Reading the interface of a minibinder against a CopY family repressor

The surface this binder covers is a patch of strands and loops, with a tyrosine and a leucine to pack against and several acidic side chains to pair with. It belongs to a CopY family transcriptional repressor from Bacillota, and the binder is a helical protein of 72 residues. Every structure and binding outcome here is computed, not measured.

Target sequence: MNDKIKRLGDAELEMMLVIWDTSEPVTSNYILERLHGRRGWALSTLMTALARLAAKGFVYCDRTTRTNLYSALISAEEYKAKESRSILEKLYGNSLQNLVTSLYDSHTINDADLSELQKLIEKIERRKNNHA

Starting binder: MPTPEEQRILRAVSKAARRARESGTDPAEAYRRAARRFGIDVDPEALRAARREGRRQFYVVFRRIREVLRAR

Co-folded model of the target and the binder:
Amino acid sequence: MNDKIKRLGDAELEMMLVIWDTSEPVTSNYILERLHGRRGWALSTLMTALARLAAKGFVYCDRTTRTNLYSALISAEEYKAKESRSILEKLYGNSLQNLVTSLYDSHTINDADLSELQKLIEKIERRKNNHA
Amino acid sequence: MPTPEEQRILRAVSKAARRARESGTDPAEAYRRAARRFGIDVDPEALRAARREGRRQFYVVFRRIREVLRAR
């Protein structure tokens, strides 16, 4: 179902994060204001990037209003799943163990993070036993 | 990228839902009514439940449109 979800560049991802942070359609000015502290874009630059997002199938532009309204066509959850799978495949040979080991050895995650992971695994195992 | 048929339907349902919000009427029923013109059944109670859960009604409607059109 999520094959053909294209990869987002950094600016495109920041724009989608703004859109995904609300349950209502947003204007281009709303997005521009949320990006202002990170990017010094003119509105025209943002509009070009929004057109690319629409072409990639990430947003729908409602043009029936005076100001265009943008809605997400791909959920944050769908995109995160696709990107996580891509990273696991490309960099870690589809090994979650290799990913977690790499993060731990690089001090990106710590012993407390591992403890929380263990709690999550136990929770998932209880859920599986309840549905089995 | 939504297909031309998907885009035509999305335009209609988005317009109907926006007008309902502006007039204070139920956008879930507006989605259902507009989608039905294209032979697509959308359950308005599922949309209301999605909103109560903080999920986007537009996204739920889009997924349903795509599901129905791909089954044809």
């Amino acid at each position: 179902m999520n094959d053909k979800i294209k990869r987002l560049g950094d600016a495109e991802l920041e724009m989608m994060l703004v859109i995904w942070d609300t349950s209502e359609p947003v204007t281009s000015n709303y997005i521009l204001e949320r990006l202002h502290g990170r990017r010094g874009w003119a509105l025209s630059t943002l509009m070009t990037a929004l057109a690319r997002l629409a072409a990639k199938g990430f947003v729908y532009c409602d043009r029936t209003t005076r100001t265009n309204l943008y809605s997400a066509l791909i959920s944050a959850e769908e995109y995160k799943a696709k990107e996580s799978r891509s990273i696991l495949e490309k960099l870690y040979g589809n090994s979650l163990q290799n990913l977690v080991t790499s993060l731990y050895d690089s001090h990106t995650i710590n012993d407390a993070d591992l403890s929380e992971l263990q709690k999550l695994i136990e929770k998932i195992e209880r859920r599986k036993n309840n549905h089995a | 990228m939504p297909t031309p048929e998907e885009q035509r339907i999305l335009r209609a349902v988005s317009k109907a839902a926006r007008r309902a919000r502006e007039s204070g009427t139920d956008p879930a029923e507006a989605y259902r009514r507009a989608a039905r013109r294209f032979g697509i059944d959308v359950d308005p109670e599922a949309l209301r439940a999605a909103r109560r859960e903080g999920r986007r009604q537009f996204y739920v409607v889009f997924r349903r449109i795509r599901e129905v059109l791909r089954a044809r």

The binder's first helix lies along target Y60, D62, T64 and T65, its fourth helix covers target S71 to E78, and a loop reaches target I19 to S23. Each design alters the parent, meaning the best binder so far, and its substitutions are kept only if it ranks higher. Substituted residues always belong to the binder, and the partners they touch belong to the target.

K15 grazes T64, G54 grazes S23, and F62 rests on L73. Is K15→R/G54→N/F62→L an improvement over the parent? No, it is a predicted step backward. No reliable bound arrangement emerges, so contacts cannot show which substitution is responsible.

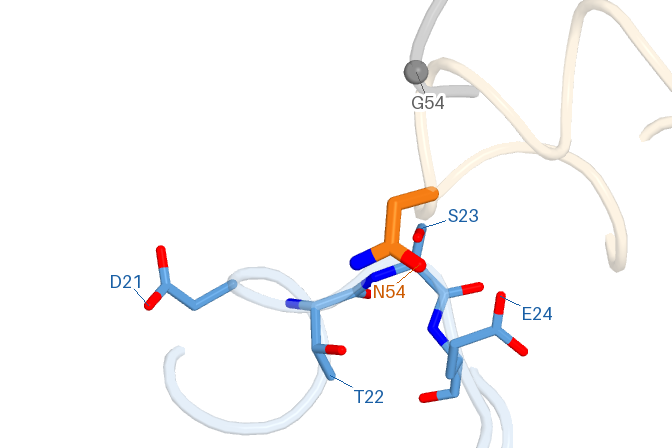
G54→N is overlaid on the parent's pose near target D21 to E24, with the old residue gray, the new one orange and the target blue. Only one of the repeated predictions is pictured each time, with dashes for its possible hydrogen bonds; the text goes by what most predictions agree on, which may be fewer bonds.

In the first helix, L10 lies against Y60 and R21 forms a salt bridge with E24. What does L10→K/R21→N do to binding? It weakens predicted binding and leaves the placement uncertain. Putting a charge against an aromatic ring and removing a charge pair could both be costly.

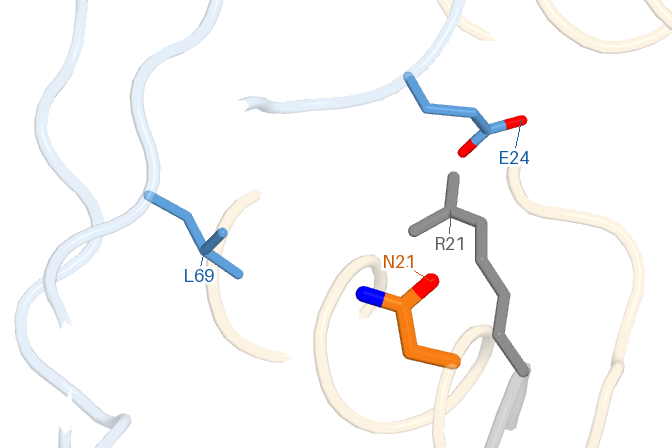
R21→N is overlaid on the parent's pose beside target E24 and L69.

L10 covers Y60, while R63 touches the target's M1 and pairs with E78. If L10→A/R63→I were the only difference, would binding stay the same? No, it is expected to decrease. The pose is unresolved, but alanine may be too short to cover Y60, and isoleucine cannot form a salt bridge.

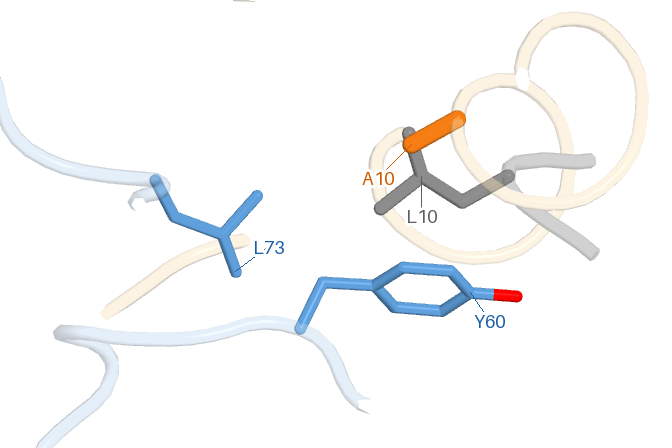
L10→A is shown with target Y60 and L73.

R56 lies against W20 and S23 and hydrogen-bonds to the backbone of I19, W20 and T22; R21 pairs with E24, and F62 meets L73. Does R21→L/R56→Y/F62→L improve binding? No, modelled binding worsens, with no dependable pose. Disturbing three separate contact regions together may be too much.

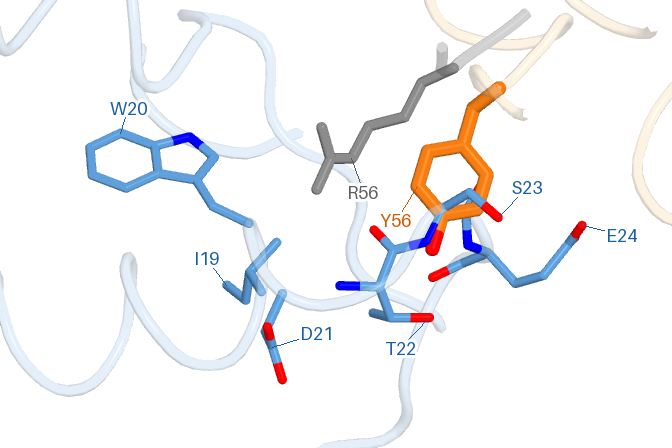
R56→Y is superimposed on the parent's pose near target I19 to E24.

F58 nestles against Y60, S71 and L73, Y59 spans L73 to S75 and hydrogen-bonds to E78, and R21 pairs with E24. Is binding gained or reduced with R21→K/F58→M/Y59→Q? It is predicted to be reduced. The binder cannot be placed firmly; exchanging neighboring rings for flexible chains may loosen the fourth helix's fit.

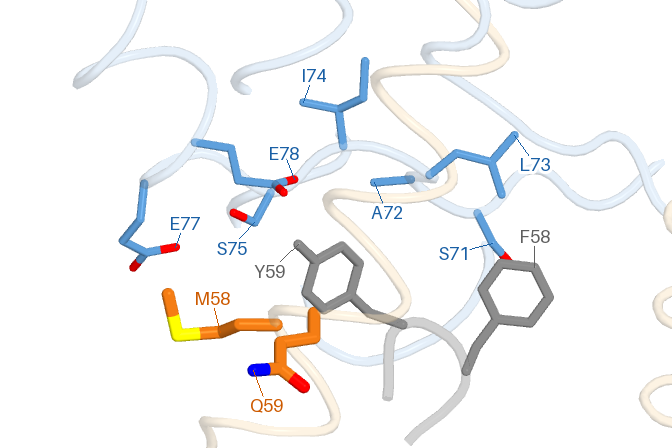
Y59→Q and F58→M are overlaid on the parent's pose near target S71 to S75 and E78.

R11 touches T64 and makes a backbone hydrogen bond with Y60, and G54 skims S23. Is it true that R11→D/G54→Q would impair recognition? True, according to the prediction, which settles on no clear pose. Aspartate may be repelled by this acidic surface, or the loop may need glycine's flexibility.

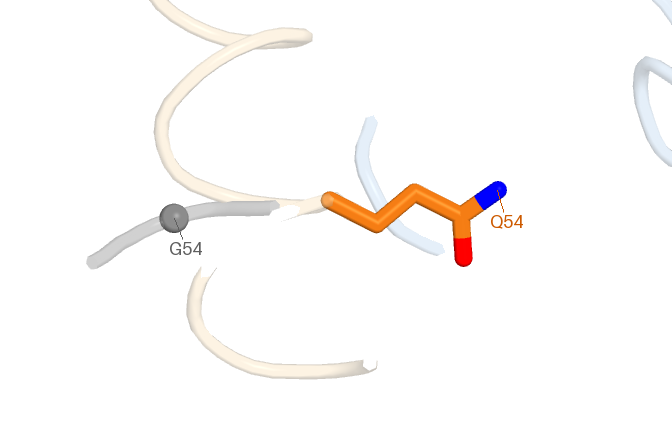
G54→Q is overlaid on the parent's pose, with no target residue near enough to draw.

The binder's M1 rests on A55 and P2 on L73, while R56 bonds to the backbone around W20. Is M1→W/P2→K/R56→W better than the parent? No, it is computed to be a step back. The tryptophans may be hard to accommodate, though there is no trustworthy complex to confirm it.

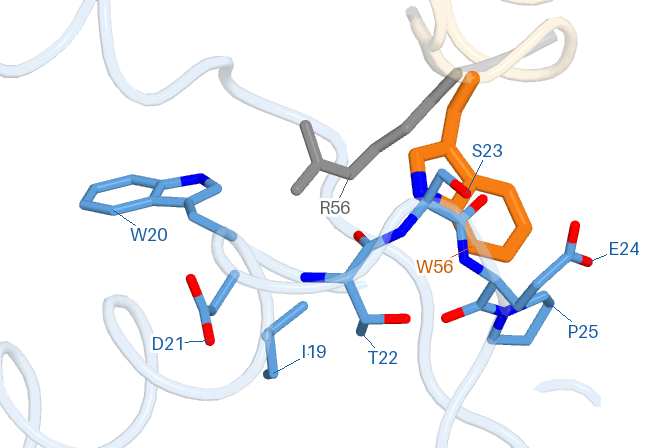
R56→W is superimposed on the parent's pose beside target I19 to P25.

R18 pairs with D62, hydrogen-bonds to T64 and touches T65; R63 meets target M1 and E78. What does R18→N/R63→K do to binding? It strengthens predicted binding, and this design becomes the parent. N18 hydrogen-bonds to D62 and still touches T65, while K63 keeps the E78 salt bridge. Binder S14 now packs against D62, and R21 against P25. The shorter asparagine may let the first helix settle closer, although its effect cannot be separated from the lysine's.

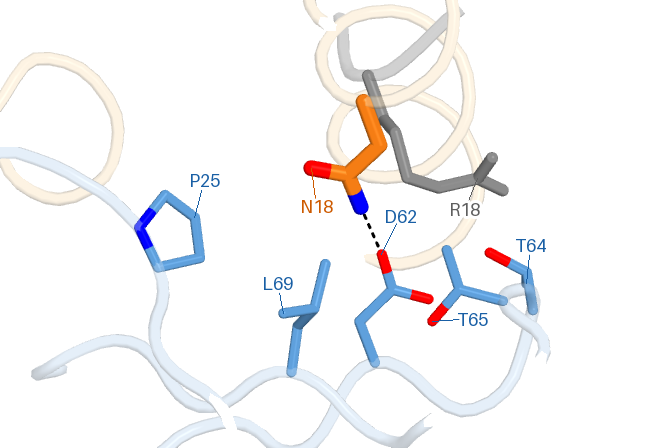
R18→N is shown among target P25, D62, T64, T65 and L69.

N18 now meets D62 and T65, and F62 still rests on L73. With N18→R/F62→Y as the only difference, would binding hold steady? No, it is predicted to fall, and the pose becomes uncertain. This fits a preference for a compact residue at 18, but does not reveal what the tyrosine contributes.

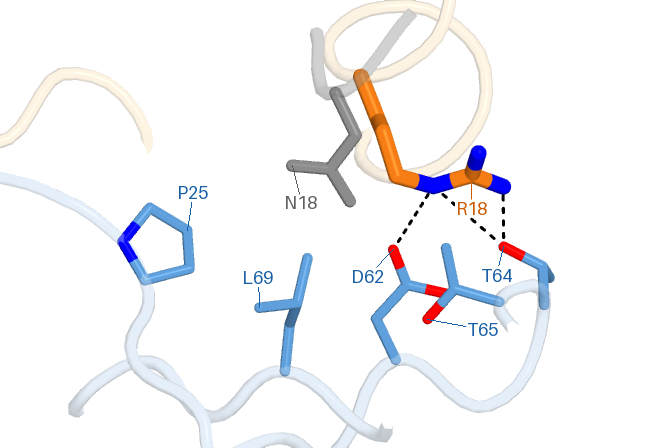
N18→R is shown near target D62, T64 and T65.

S14 hydrogen-bonds to D62, K15 leans on T64, and R56 bonds to the backbone of W20 and T22. Does S14→W/K15→R/R56→K improve binding? No, predicted binding is far worse. No convincing complex forms, perhaps because tryptophan removes serine's hydroxyl and crowds a close approach to the target.

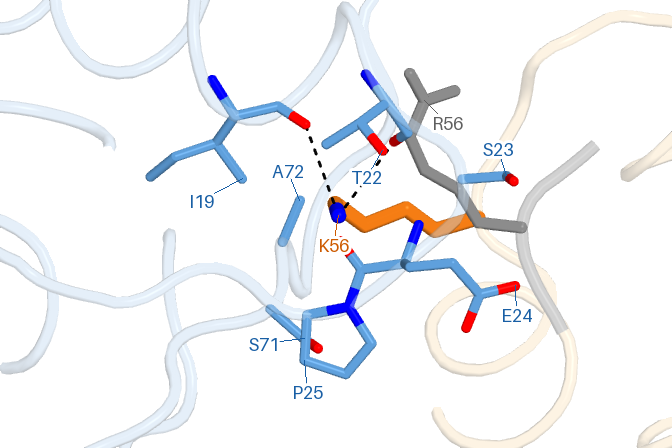
R56→K is shown near target T22 to P25, S71 and A72.

R21 meets E24 and P25, R56 bonds to W20 and T22, and F58 touches Y60, S71 and L73. Is binding gained or reduced with R21→V/R56→E/F58→Y? It is sharply reduced in the prediction, with no settled pose. Removing two positive charges and adding a negative one probably suits this acidic patch poorly.

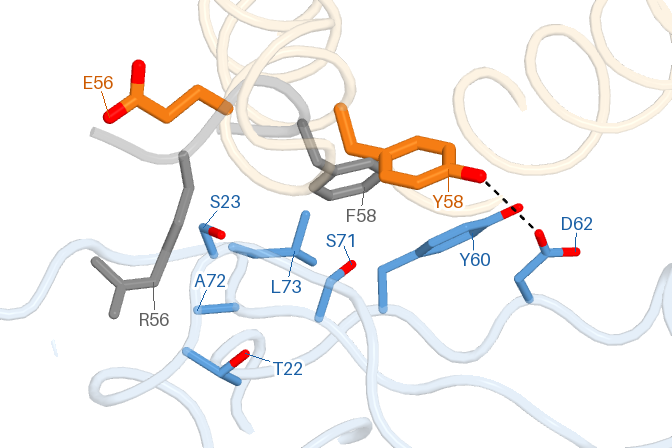
F58→Y and R56→E are shown with target T22, S23, Y60 and S71 to L73.

N18 contacts D62 and T65, while F58 sits against Y60, S71 and L73. Is it true that N18→R/F58→M would impair recognition? Yes, predicted recognition suffers. The placement is too doubtful to explain why, but arginine's return to 18 has now accompanied two losses, making it a suspect.

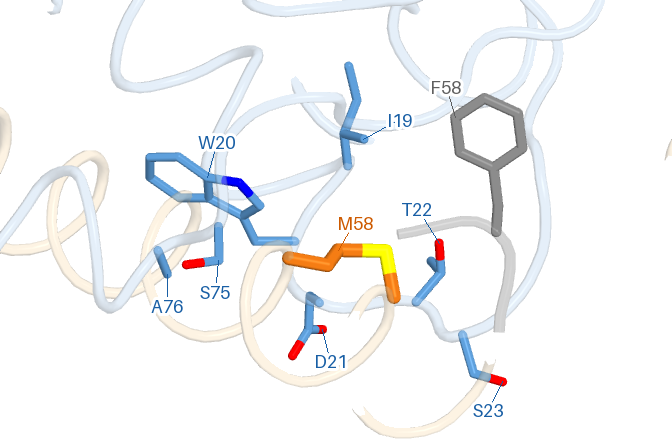
F58→M is overlaid on the parent's pose, with target I19 to S23, S75 and A76 drawn.

L10 covers Y60, R21 meets E24 and P25, and R51 only brushes E24. Is L10→A/R21→K/R51→Y an improvement? No, it is a large predicted step backward, without a reliable pose. L10→A and R21→K each appear in an earlier loss, suggesting that leucine's bulk or arginine's reach matters.

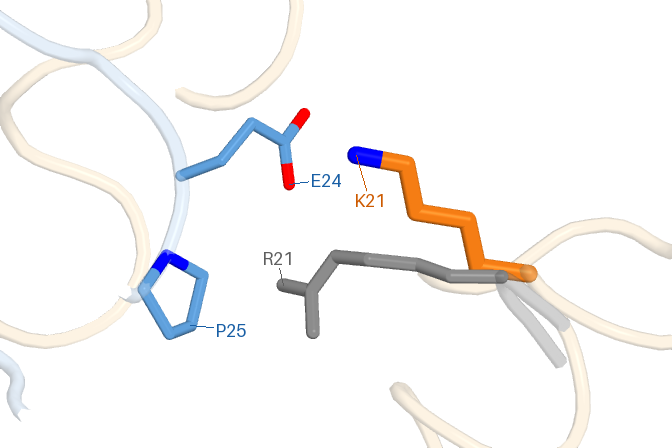
R21→K is superimposed on the parent's pose beside target E24 and P25.

R11 makes a backbone hydrogen bond with Y60, and K63 and R66 form salt bridges with E78 and D3, respectively. What does R11→K/K63→M/R66→A do? It weakens modelled binding and leaves the docking unclear. Stripping both salt bridges from the fourth helix is a plausible cause.

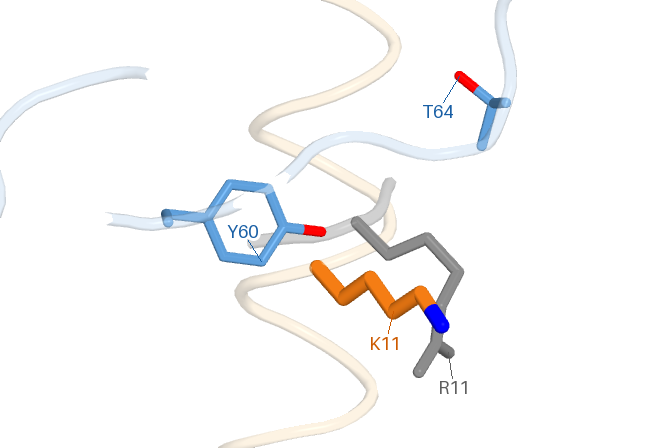
R11→K is overlaid on the parent's pose near target Y60 and T64.

R56 lies against W20 and S23 and bonds to the backbone of W20 and T22; F58 touches Y60, S71 and L73. If R56→S/F58→M were the only difference, would binding remain the same? No, it is predicted to increase greatly, and this design becomes the parent. S56 hydrogen-bonds to the backbone of A72 instead, and M58 stays on Y60 and S71. The first helix gains packing too, with L10 on L73, S14 on Y60 and N18 on L69. Since F58→M also appears in two losing designs, serine or the combination may be what allows a snugger fit; neither is tested alone.

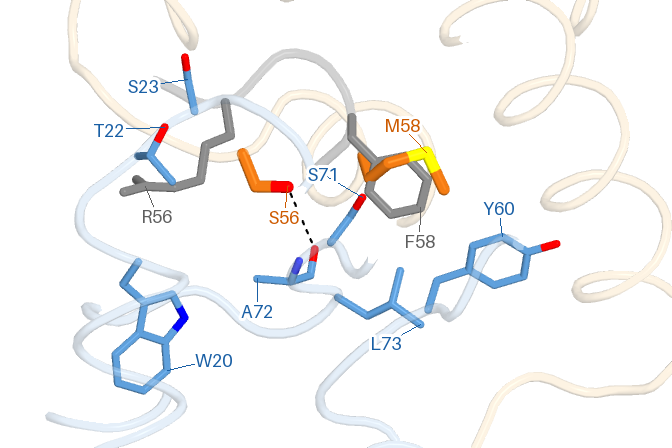
F58→M and R56→S are shown with target W20, T22, S23, Y60 and S71 to L73.

The binder's M1 rests on A55, and R21 pairs with E24 while touching P25. Does M1→E/R21→M improve binding? No, computed binding is much worse. The binder adopts a different pose, in which E1 makes a backbone hydrogen bond with Y60 and M21 finds no consistent partner. The lost E24 salt bridge may have helped orient the first helix.

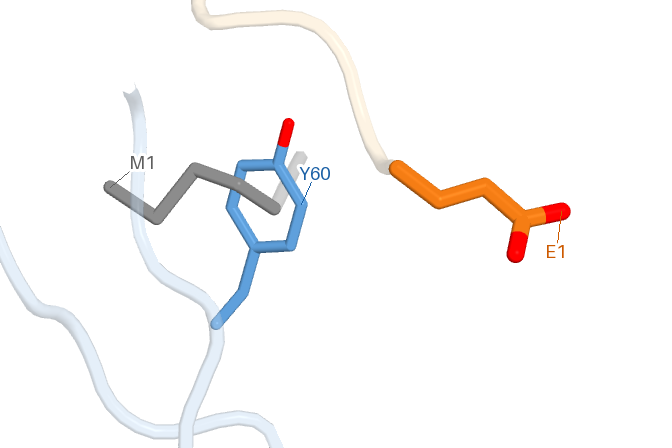
M1→E is shown beside target Y60, with the parent laid onto the new pose.

S14 fits against Y60 and hydrogen-bonds to D62, and K15 touches T64. Is binding gained or reduced with S14→Y/K15→Y? It is predicted to drop steeply, with no credible pose. As with tryptophan at 14, a ring may not fit where serine does, though position 15 changes in both designs.

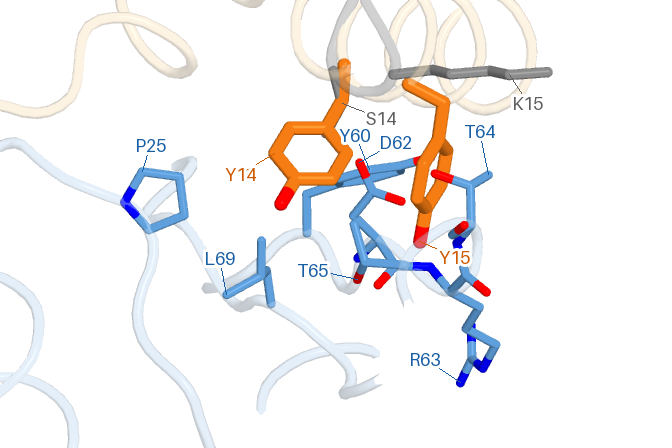
S14→Y and K15→Y are overlaid on the parent's pose near target Y60, D62 and T64.

P2 touches L73, R21 meets E24 and P25, and K63 pairs with E78. Is it true that P2→D/R21→Y/K63→R would impair recognition? True, and the predicted loss is large. The pose is indeterminate, but tyrosine cannot replace the charge facing E24, and aspartate is probably a poor neighbor for L73.

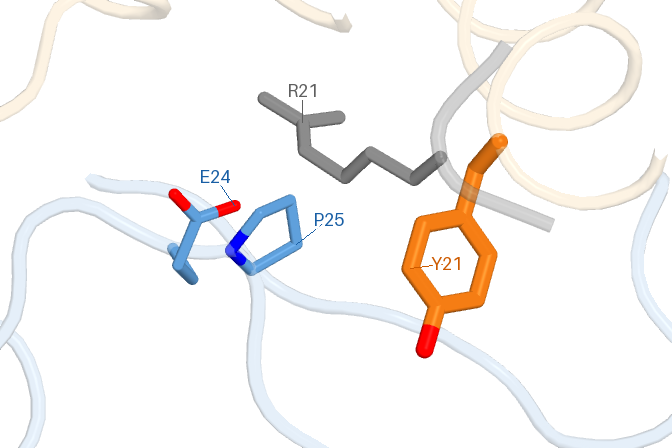
R21→Y is superimposed on the parent's pose beside target E24 and P25.

R11 makes a backbone hydrogen bond with Y60, and F62 rests on L73. Y59 covers L73 to S75, hydrogen-bonds to E78 and joins A72 backbone to backbone. Is R11→K/Y59→A/F62→Y an improvement over the parent? Yes, it is a predicted improvement, and the substitutions are kept. K11 only grazes Y60, A59 retains the A72 bond and touches L73 and S75, and Y62 covers both L73 and I74. Binder G54 gains a backbone bond with S23 and R66 a salt bridge with E78, while the packing of P2 on L73, S14 on D62 and N18 on L69 is lost. Y62 and R66 appear to take over the old ring's contacts, although no single substitution can be credited.

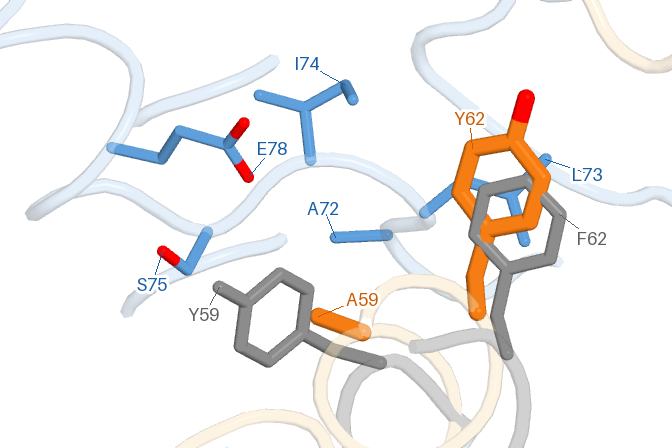
Y59→A and F62→Y are shown with target A72 to S75 and E78.

This design is the best of the series, with a confidently modelled interface and far better predicted binding than the start. It carries R11→K/R18→N/R56→S/F58→M/Y59→A/F62→Y/R63→K.

Final binder: MPTPEEQRILKAVSKAANRARESGTDPAEAYRRAARRFGIDVDPEALRAARREGRSQMAVVYKRIREVLRAR

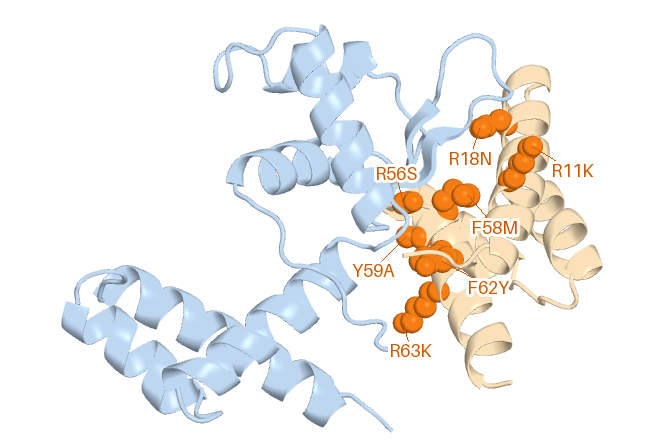
The final complex shows the target in pale blue and the binder in pale orange, with side chains that differ from the start as orange spheres.

The predictions favor a binder that covers target Y60, L73 and I74 with hydrophobic or aromatic side chains, here L10, M58 and Y62. Around these they favor compact residues: polar S14 and N18 to hydrogen-bond with target D62, S56 and A59 to meet the backbone of target A72, and G54 to meet that of target S23. Positive charges complete the interface, with binder R21 and R51 facing E24 and R66 facing E78.

The predictions disfavor designs that shrink or charge position 10, put rings at 14, restore arginine at 18, or replace R21. Aromatic residues, lysine and glutamate at 56 likewise appear only in losing designs. Because every design changes several residues, these preferences are inferences, but together they point to a hydrophobic center, small residues where the chains approach closely, and arginines reaching the target's glutamates.